# Substitutions in a minibinder against a nuclear transport factor 2 family protein

The target was a nuclear transport factor 2 family protein from Microbacteriaceae. Its site was a face of β-strands with adjoining loops, where tryptophans and aliphatic side chains lay among arginines and glutamines.

Target sequence: MSNETDAAEIWANQQDMYVGFETSNRARTDQYIHADCTIWDSGNWSMVIGLDGLNAIRAARPADDDQPKVLSLTAHDPVTDVWGDIAVLRHYATVVFEGDTPDELLRNTGVWQREPEGWRLIHNQEQRSWE

The binder was a helical miniprotein of 75 residues.

Starting sequence: LEEEAEYSLGFLVPLSSEDRERALDILADDLVDAHNESRDPDDRARIRHRIELIAIFAAKYGAESTLRRAAQVRS

Backbone model:
Amino acid sequence: MSNETDAAEIWANQQDMYVGFETSNRARTDQYIHADCTIWDSGNWSMVIGLDGLNAIRAARPADDDQPKVLSLTAHDPVTDVWGDIAVLRHYATVVFEGDTPDELLRNTGVWQREPEGWRLIHNQEQRSWE
Amino acid sequence: LEEEAEYSLGFLVPLSSEDRERALDILADDLVDAHNESRDPDDRARIRHRIELIAIFAAKYGAESTLRRAAQVRS
């Protein structure tokens, strides 16, 4: 019972992070990210280290980014494994872009840690899913 | 490479050896599957690098199951 409740919270947190991304609400996204979280990104060789590292990347991004705009980011097919105060959430995310850019399917695996305030992401690894 | 593995996977250090290995196994399986499914050379190279980090960390902490999983990466 408690593992099912924990898995549901983690899944809800992950989905809420994507809502934060879709609405450009960094505070909404970042509330679930541990300050020391490590991120292995799908399109970046460099590891993102913590919220400070994430904010540095965000600050360096060009204002007139020529990347297609993301219309939606939908998480689906979750598999969650919970061990007391640590868990691993695996899921897929479908990215829909504005214009003619094809949809993108991402494989996402996050390691979550129980904190007094709730579950927070402490490590994430993301890869493009190829067919 | 050893320093990068410690830094990126250091969150696992406080866990019991059993819980650490469980997490590493899932991370390794995910990367091996992604690598072996990918046809993009840059993605494959990046994923293989990350598998190497997991393998280095696993060897240091005696996660034998993780090492066997990491070895399933196809060239």

All structures and binding outcomes here were computed, and none came from an assay. Each round placed substitutions in the parent, meaning the best design up to that point.

1. The predicted consequence of S8G/L27K was greatly weakened binding. In the parent, S8 in helix 1 lay against target W40 and M47, and L27 in helix 2 against target V111, H123 and Q125. The variant docked differently, with K27 beside target L71 and V96. The cost of burying a lysine, or a helix loosened by glycine, could have disfavored the original pose. The starting design remained the parent.

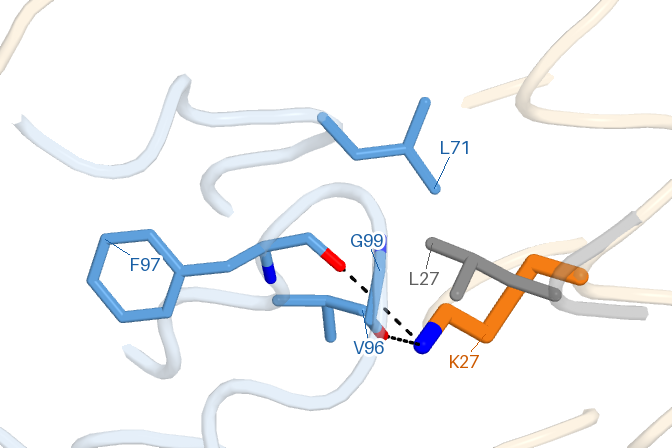
L27K with the old binder laid onto the new pose, showing the old side chain in gray, the new one in orange, and target L71, V96, F97 and G99 in blue. In every panel, a dashed line is a polar contact in that particular model; the text follows the consensus of the predictions, so the two can differ.

2. The variant Y7F/A23W/E37Q/L53Q gave a loss of predicted affinity. W23 spread from target W83 onto I86, A87 and V88, but Q37 gave up the salt bridge to target R107, and Q53 set a polar amide against target W40. Binder S8 and L9 also slipped off W40. These costs seemingly outweighed the added packing, and the variant was dropped.

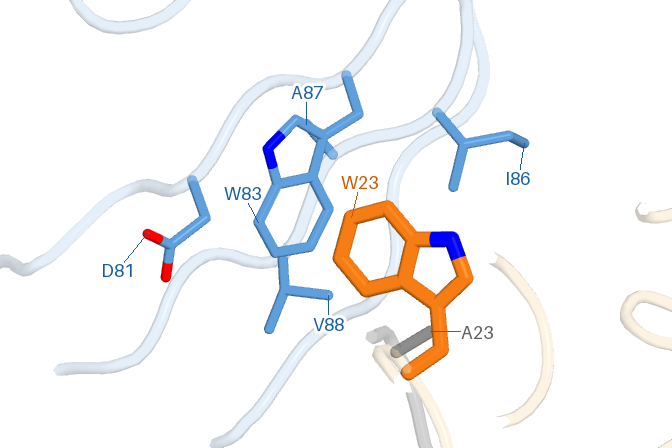
A23W with target W83, I86, A87 and V88.

3. In the parent, I26V/D43E seemed largely inconsequential for predicted binding. The shorter V26 still reached target V88 and R90, though no longer D81 or W83. In helix 3, E43 traded a salt bridge with target R128 for a hydrogen bond to target W130. These conservative changes appeared tolerable together, but the parent was kept.

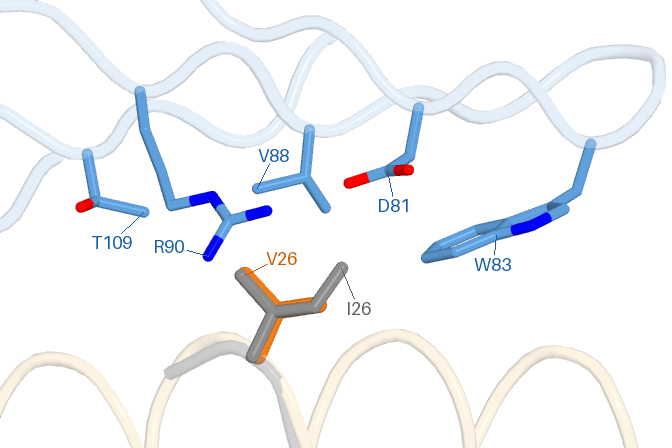
I26V with target D81, W83, V88 and R90.

4. Predicted affinity after I26D/D43F was sharply reduced. The variant could not be placed reliably, so only the old contacts offered clues. Aspartate would bring a like charge near target D81 and remove hydrophobic packing, while phenylalanine could not form the salt bridge to target R128.

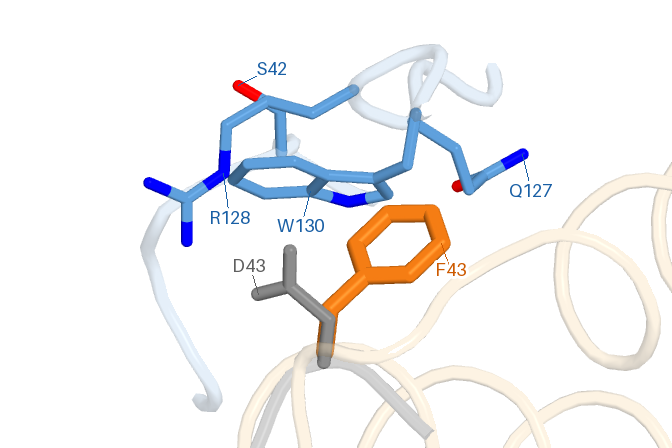
D43F laid onto the parent's pose, with target Q127, R128 and W130.

5. As a consequence of I26R/A45L, modelled binding weakened severely. No dependable complex emerged. I26 had packed beside target R90, where an arginine might be repelled, and A45 had rested on target W45, where leucine might be crowded. Taken with round 4, this suggested that position 26 accepted charge poorly, although neither round isolated it.

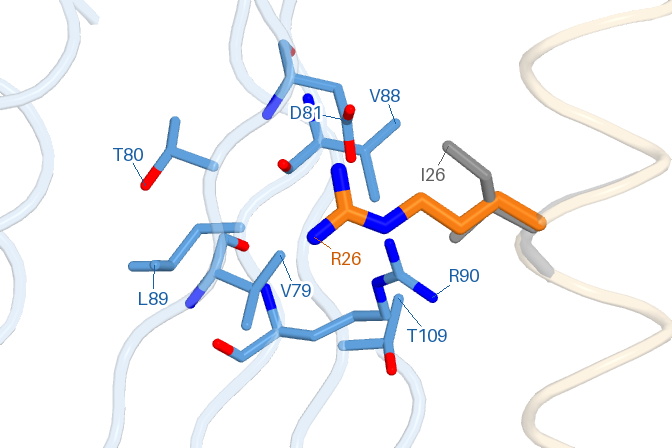
I26R laid onto the parent's pose, with target D81, V88 and R90.

6. The variant R22N/L53M showed a large loss of predicted affinity. R22 in helix 2 had lain along target W83, and L53 in helix 3 against target W40. Asparagine may have been too short and methionine too flexible to cover those rings well, but the new pose was too uncertain to tell.

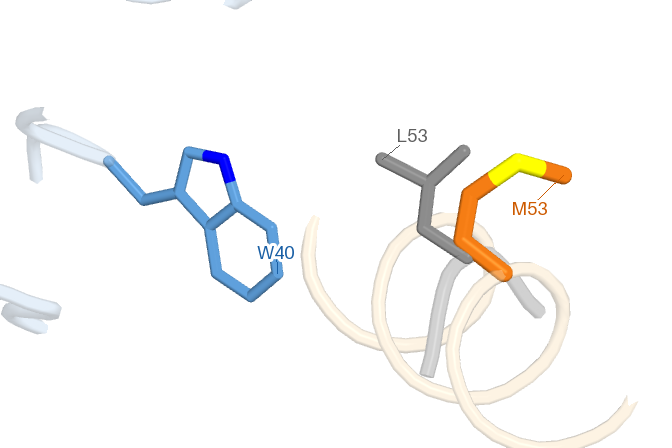
L53M laid onto the parent's pose, with target W40.

7. Placed in the parent, Y7R/R46M appeared favorable to predicted binding. Y7 in helix 1 had only grazed the target, whereas R7 packed against target M47. R46 in helix 3 had hydrogen-bonded to the backbone of target S42 but sat near the positive target R128. The neutral M46 rested on target S42 and W45. Relief of repulsion and better packing could each have contributed, and this variant became the parent.

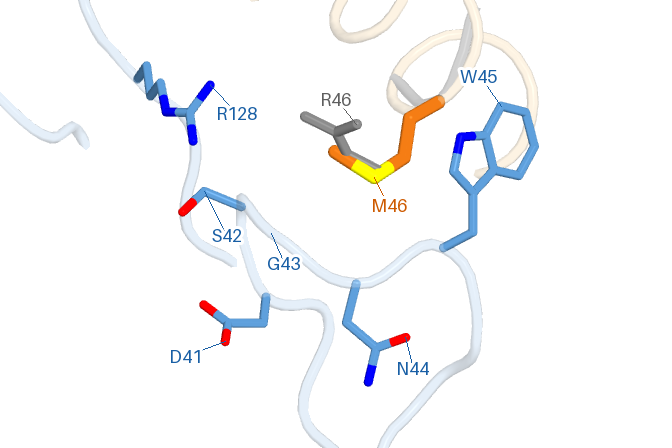
R46M with target S42, G43, W45 and R128.

8. Computed affinity after E4Q/L9I/I26L/M46K was reduced. In helix 1, Q4 let go of target M47 and I9 of target W40. L26 kept target D81, W83 and V88 but missed R90. K46 restored a positive charge, and binder D43 lost its salt bridge to target R128. That fitted the repulsion proposed in round 7, though the lost packing could equally have been responsible.

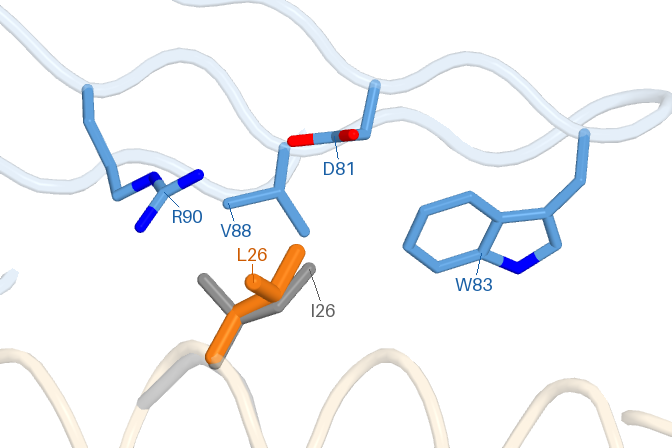
I26L with target D81, W83, V88 and R90.

9. The consequence of E4Y/L27T/D30M/S38Y was weaker predicted binding. T27 retained only target Q125, leaving V111 and H123. D30 in helix 2 had paired with target R107 and hydrogen-bonded to target T109 and Q125, whereas M30 merely leaned on target R90 and T109. In the binder's loop, Y38 gained hydrogen bonds to the backbone of target Q127 through S129, apparently too little to compensate.

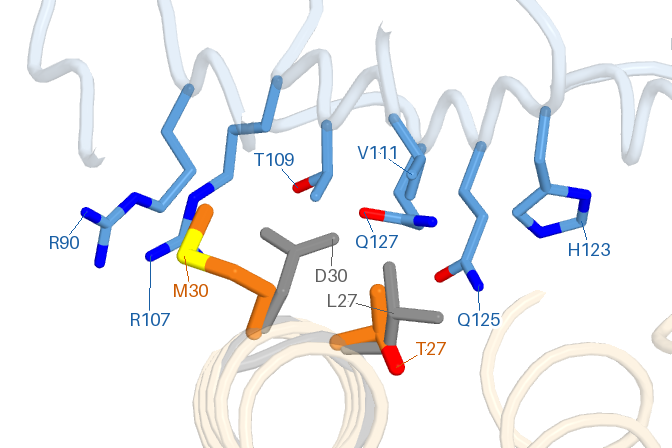
D30M/L27T with target R107, T109, V111, H123 and Q125.

10. The variant A23E/D43W brought a steep loss of predicted affinity. It had no trustworthy pose. The small A23 had fitted against target W83, probably a poor place for a carboxylate, and tryptophan at position 43 replaced the partner of target R128 with uncharged bulk. As in round 4, an aromatic there came with another potentially disruptive change, so the blame could not be assigned.

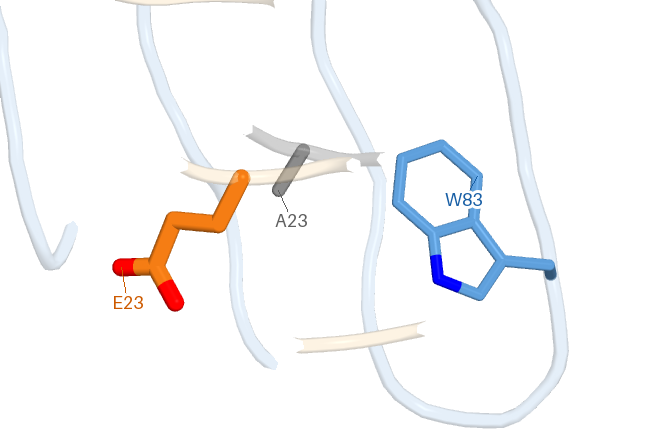
A23E laid onto the parent's pose, with target W83.

11. S8V/R39H seemed to make little difference to the parent's predicted binding. Like serine, V8 touched target W40 and M47 and hydrogen-bonded through its backbone to target T38, a bond that needed no hydroxyl. Loop residue R39 had only brushed target W130, and H39 made no lasting contact. The round 7 design stayed the parent.

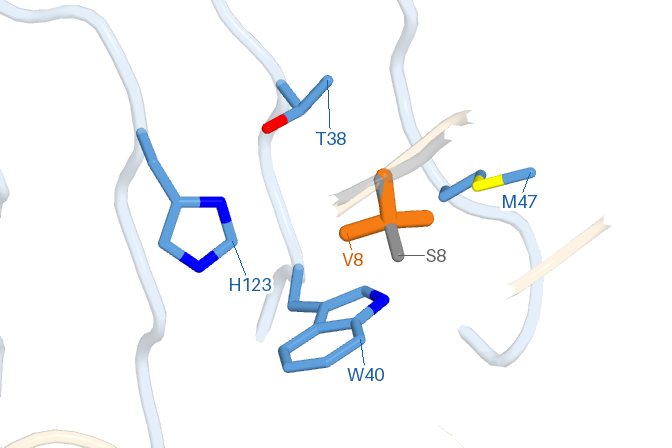
S8V with target T38, W40 and M47.

12. Predicted affinity for the target fell after M46F/I47L. F46 kept the contacts with target S42 and W45 and added N44, but L47 drew back from target Q127, and binder D43 lost its salt bridge to target R128. A rigid ring or the altered branching next to it may have disturbed the seating of helix 3.

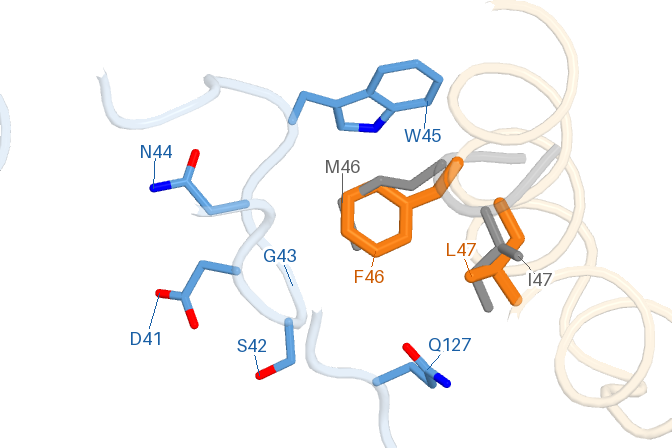
M46F/I47L with target S42, N44, W45 and Q127.

13. The computed consequence of F11L/D42E was strengthened binding. F11 in helix 1 had covered target V111, I122 and H123, while L11 kept I122 and turned toward target H34 and D36. Nearby, binder S8 gained a backbone hydrogen bond to target W40, and binder L9 reached target H123. E42, like D42, only skimmed target W45. Helix 1 may have settled more favorably, but neither substitution was tested alone. Both were carried forward.

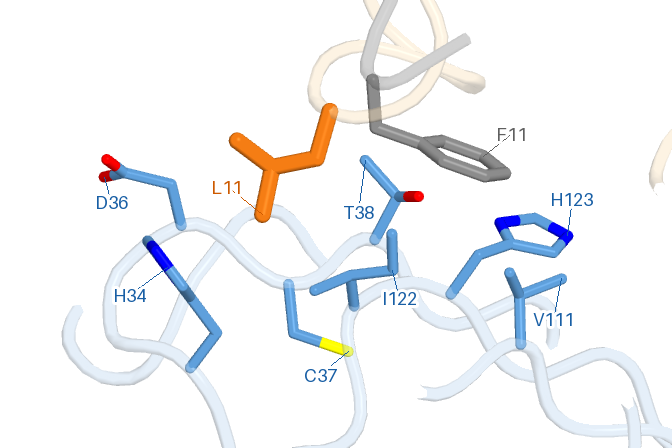
F11L with target H34, D36, V111, I122 and H123.

14. The variant R22L/A34Y/R39N/M46F lost predicted affinity. L22 still lay on target W83, Y34 added target S129 and F46 added target S42, while binder loop residues N39 and D40 were out of steady contact with target W130. The contacts did not clearly explain the decline, although F46 had also accompanied the one in round 12.

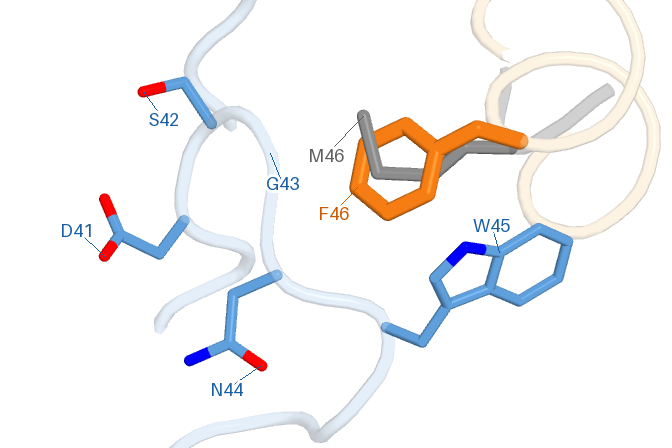
M46F with target S42, G43, N44 and W45.

15. In the parent, L15F/R50Q appeared unfavorable to modelled binding. Loop residue F15 extended its packing from target I86 to Q113 and I122. Q50 in helix 3 stayed on target W40 but lost the arginine's hydrogen bonds to the backbone of target D41, N44 and E126. A guanidinium group can bridge carbonyls beyond the reach of glutamine, making this the likelier cost.

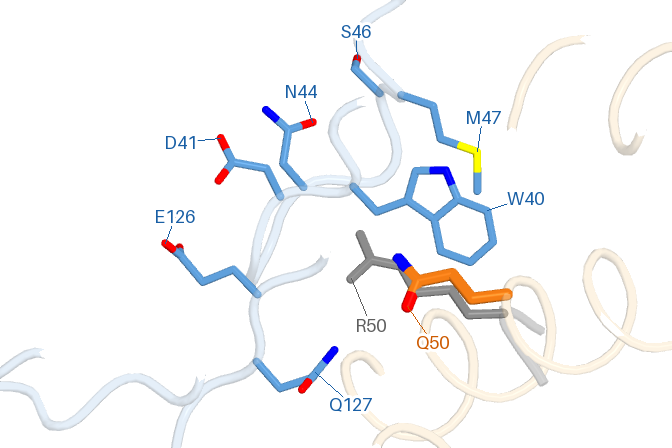
R50Q with target W40, D41, N44 and E126.

16. Predicted affinity after S8A/L11F/D30S/N36R improved. A8 held on to target T38, W40 and M47, and F11 returned to target V111, I122 and H123. S30 gave up the bonds to target R107 and Q125 but kept the hydrogen bond to target T109 and packed against it. R36 made no steady contact. The contacts left the gain unexplained, though alanine's preference for helices may have helped. This variant became the parent.

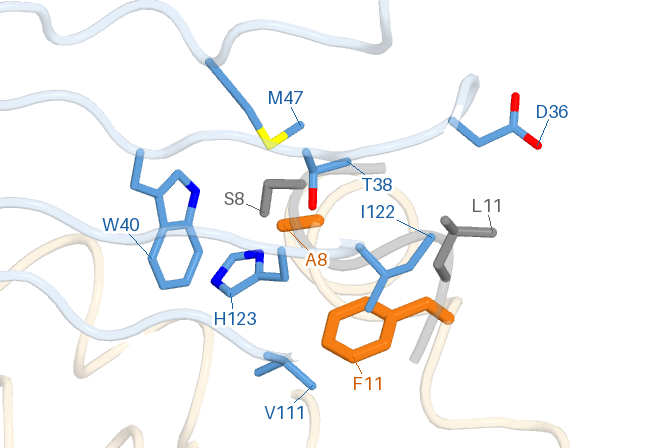
S8A/L11F with target T38, W40, M47, V111, I122 and H123.

17. The consequence of A8V/I26L/S30D/I54M was much weaker predicted binding. V8 kept alanine's contacts, and D30 recovered its bonds to target R107 and Q125. However, L26 again missed target R90, M54 in helix 3 hardly reached target W40, and binder L9 left that ring. Since V8 and D30 had been tolerated earlier, poorer packing at positions 26 and 54 was the more plausible cause. The parent was kept.

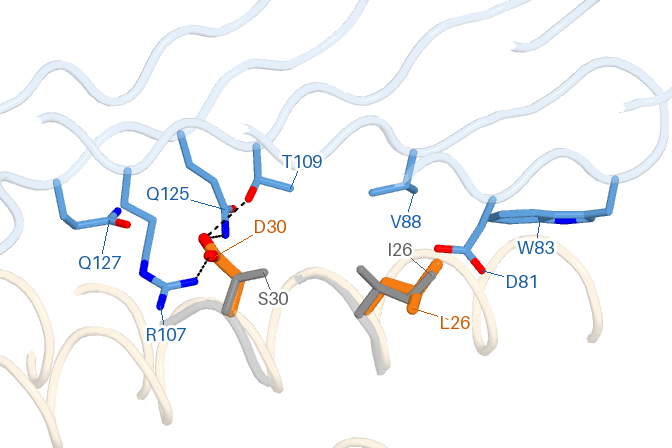
S30D/I26L with target W83, V88, R107, T109 and Q125.

The best design overall was that of round 16, which differed from the start by Y7R/S8A/D30S/N36R/D42E/R46M. It ranked far above the start in predicted binding, and its interface was modelled with confidence.

Final sequence: LEEEAERALGFLVPLSSEDRERALDILADSLVDAHRESRDPEDRAMIRHRIELIAIFAAKYGAESTLRRAAQVRS

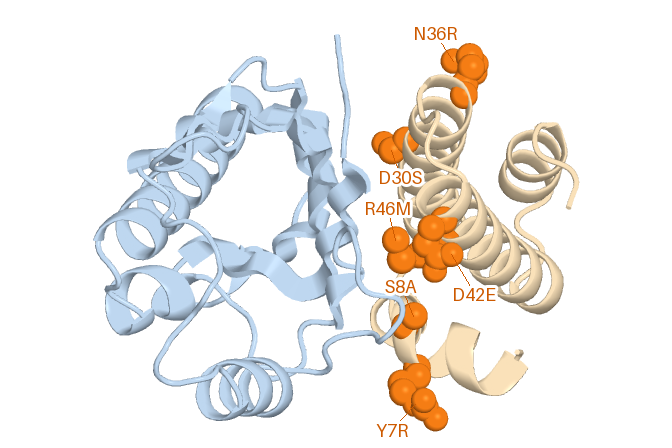
The whole final complex, with the target in pale blue, the binder in pale orange and the side chains that differ from the start as orange spheres.

Overall, the predictions favored closely fitted nonpolar side chains across the target's strands: A23 on target W83, a β-branched residue at position 26 reaching target V88 and R90, and L27 on target V111 and H123. Target W40 was best covered by binder L9, L53 and I54, with binder R50 bonding to the adjoining backbone. Methionine was favored at position 46 beside target W45, along with an acidic residue at position 43 near target R128 and a small hydrogen-bonding residue at position 30 facing target T109. Helix 1 was more permissive, accepting serine, alanine or valine at position 8 and leucine or phenylalanine at position 11.

The predictions argued against charge at positions 23, 26 and 27, against aromatics at 43 and 46, and against a positive residue at 46. Larger side chains often added contacts without improving the variant, and even swaps of isoleucine for leucine accompanied losses. Because every round combined substitutions, each of these preferences remained an inference.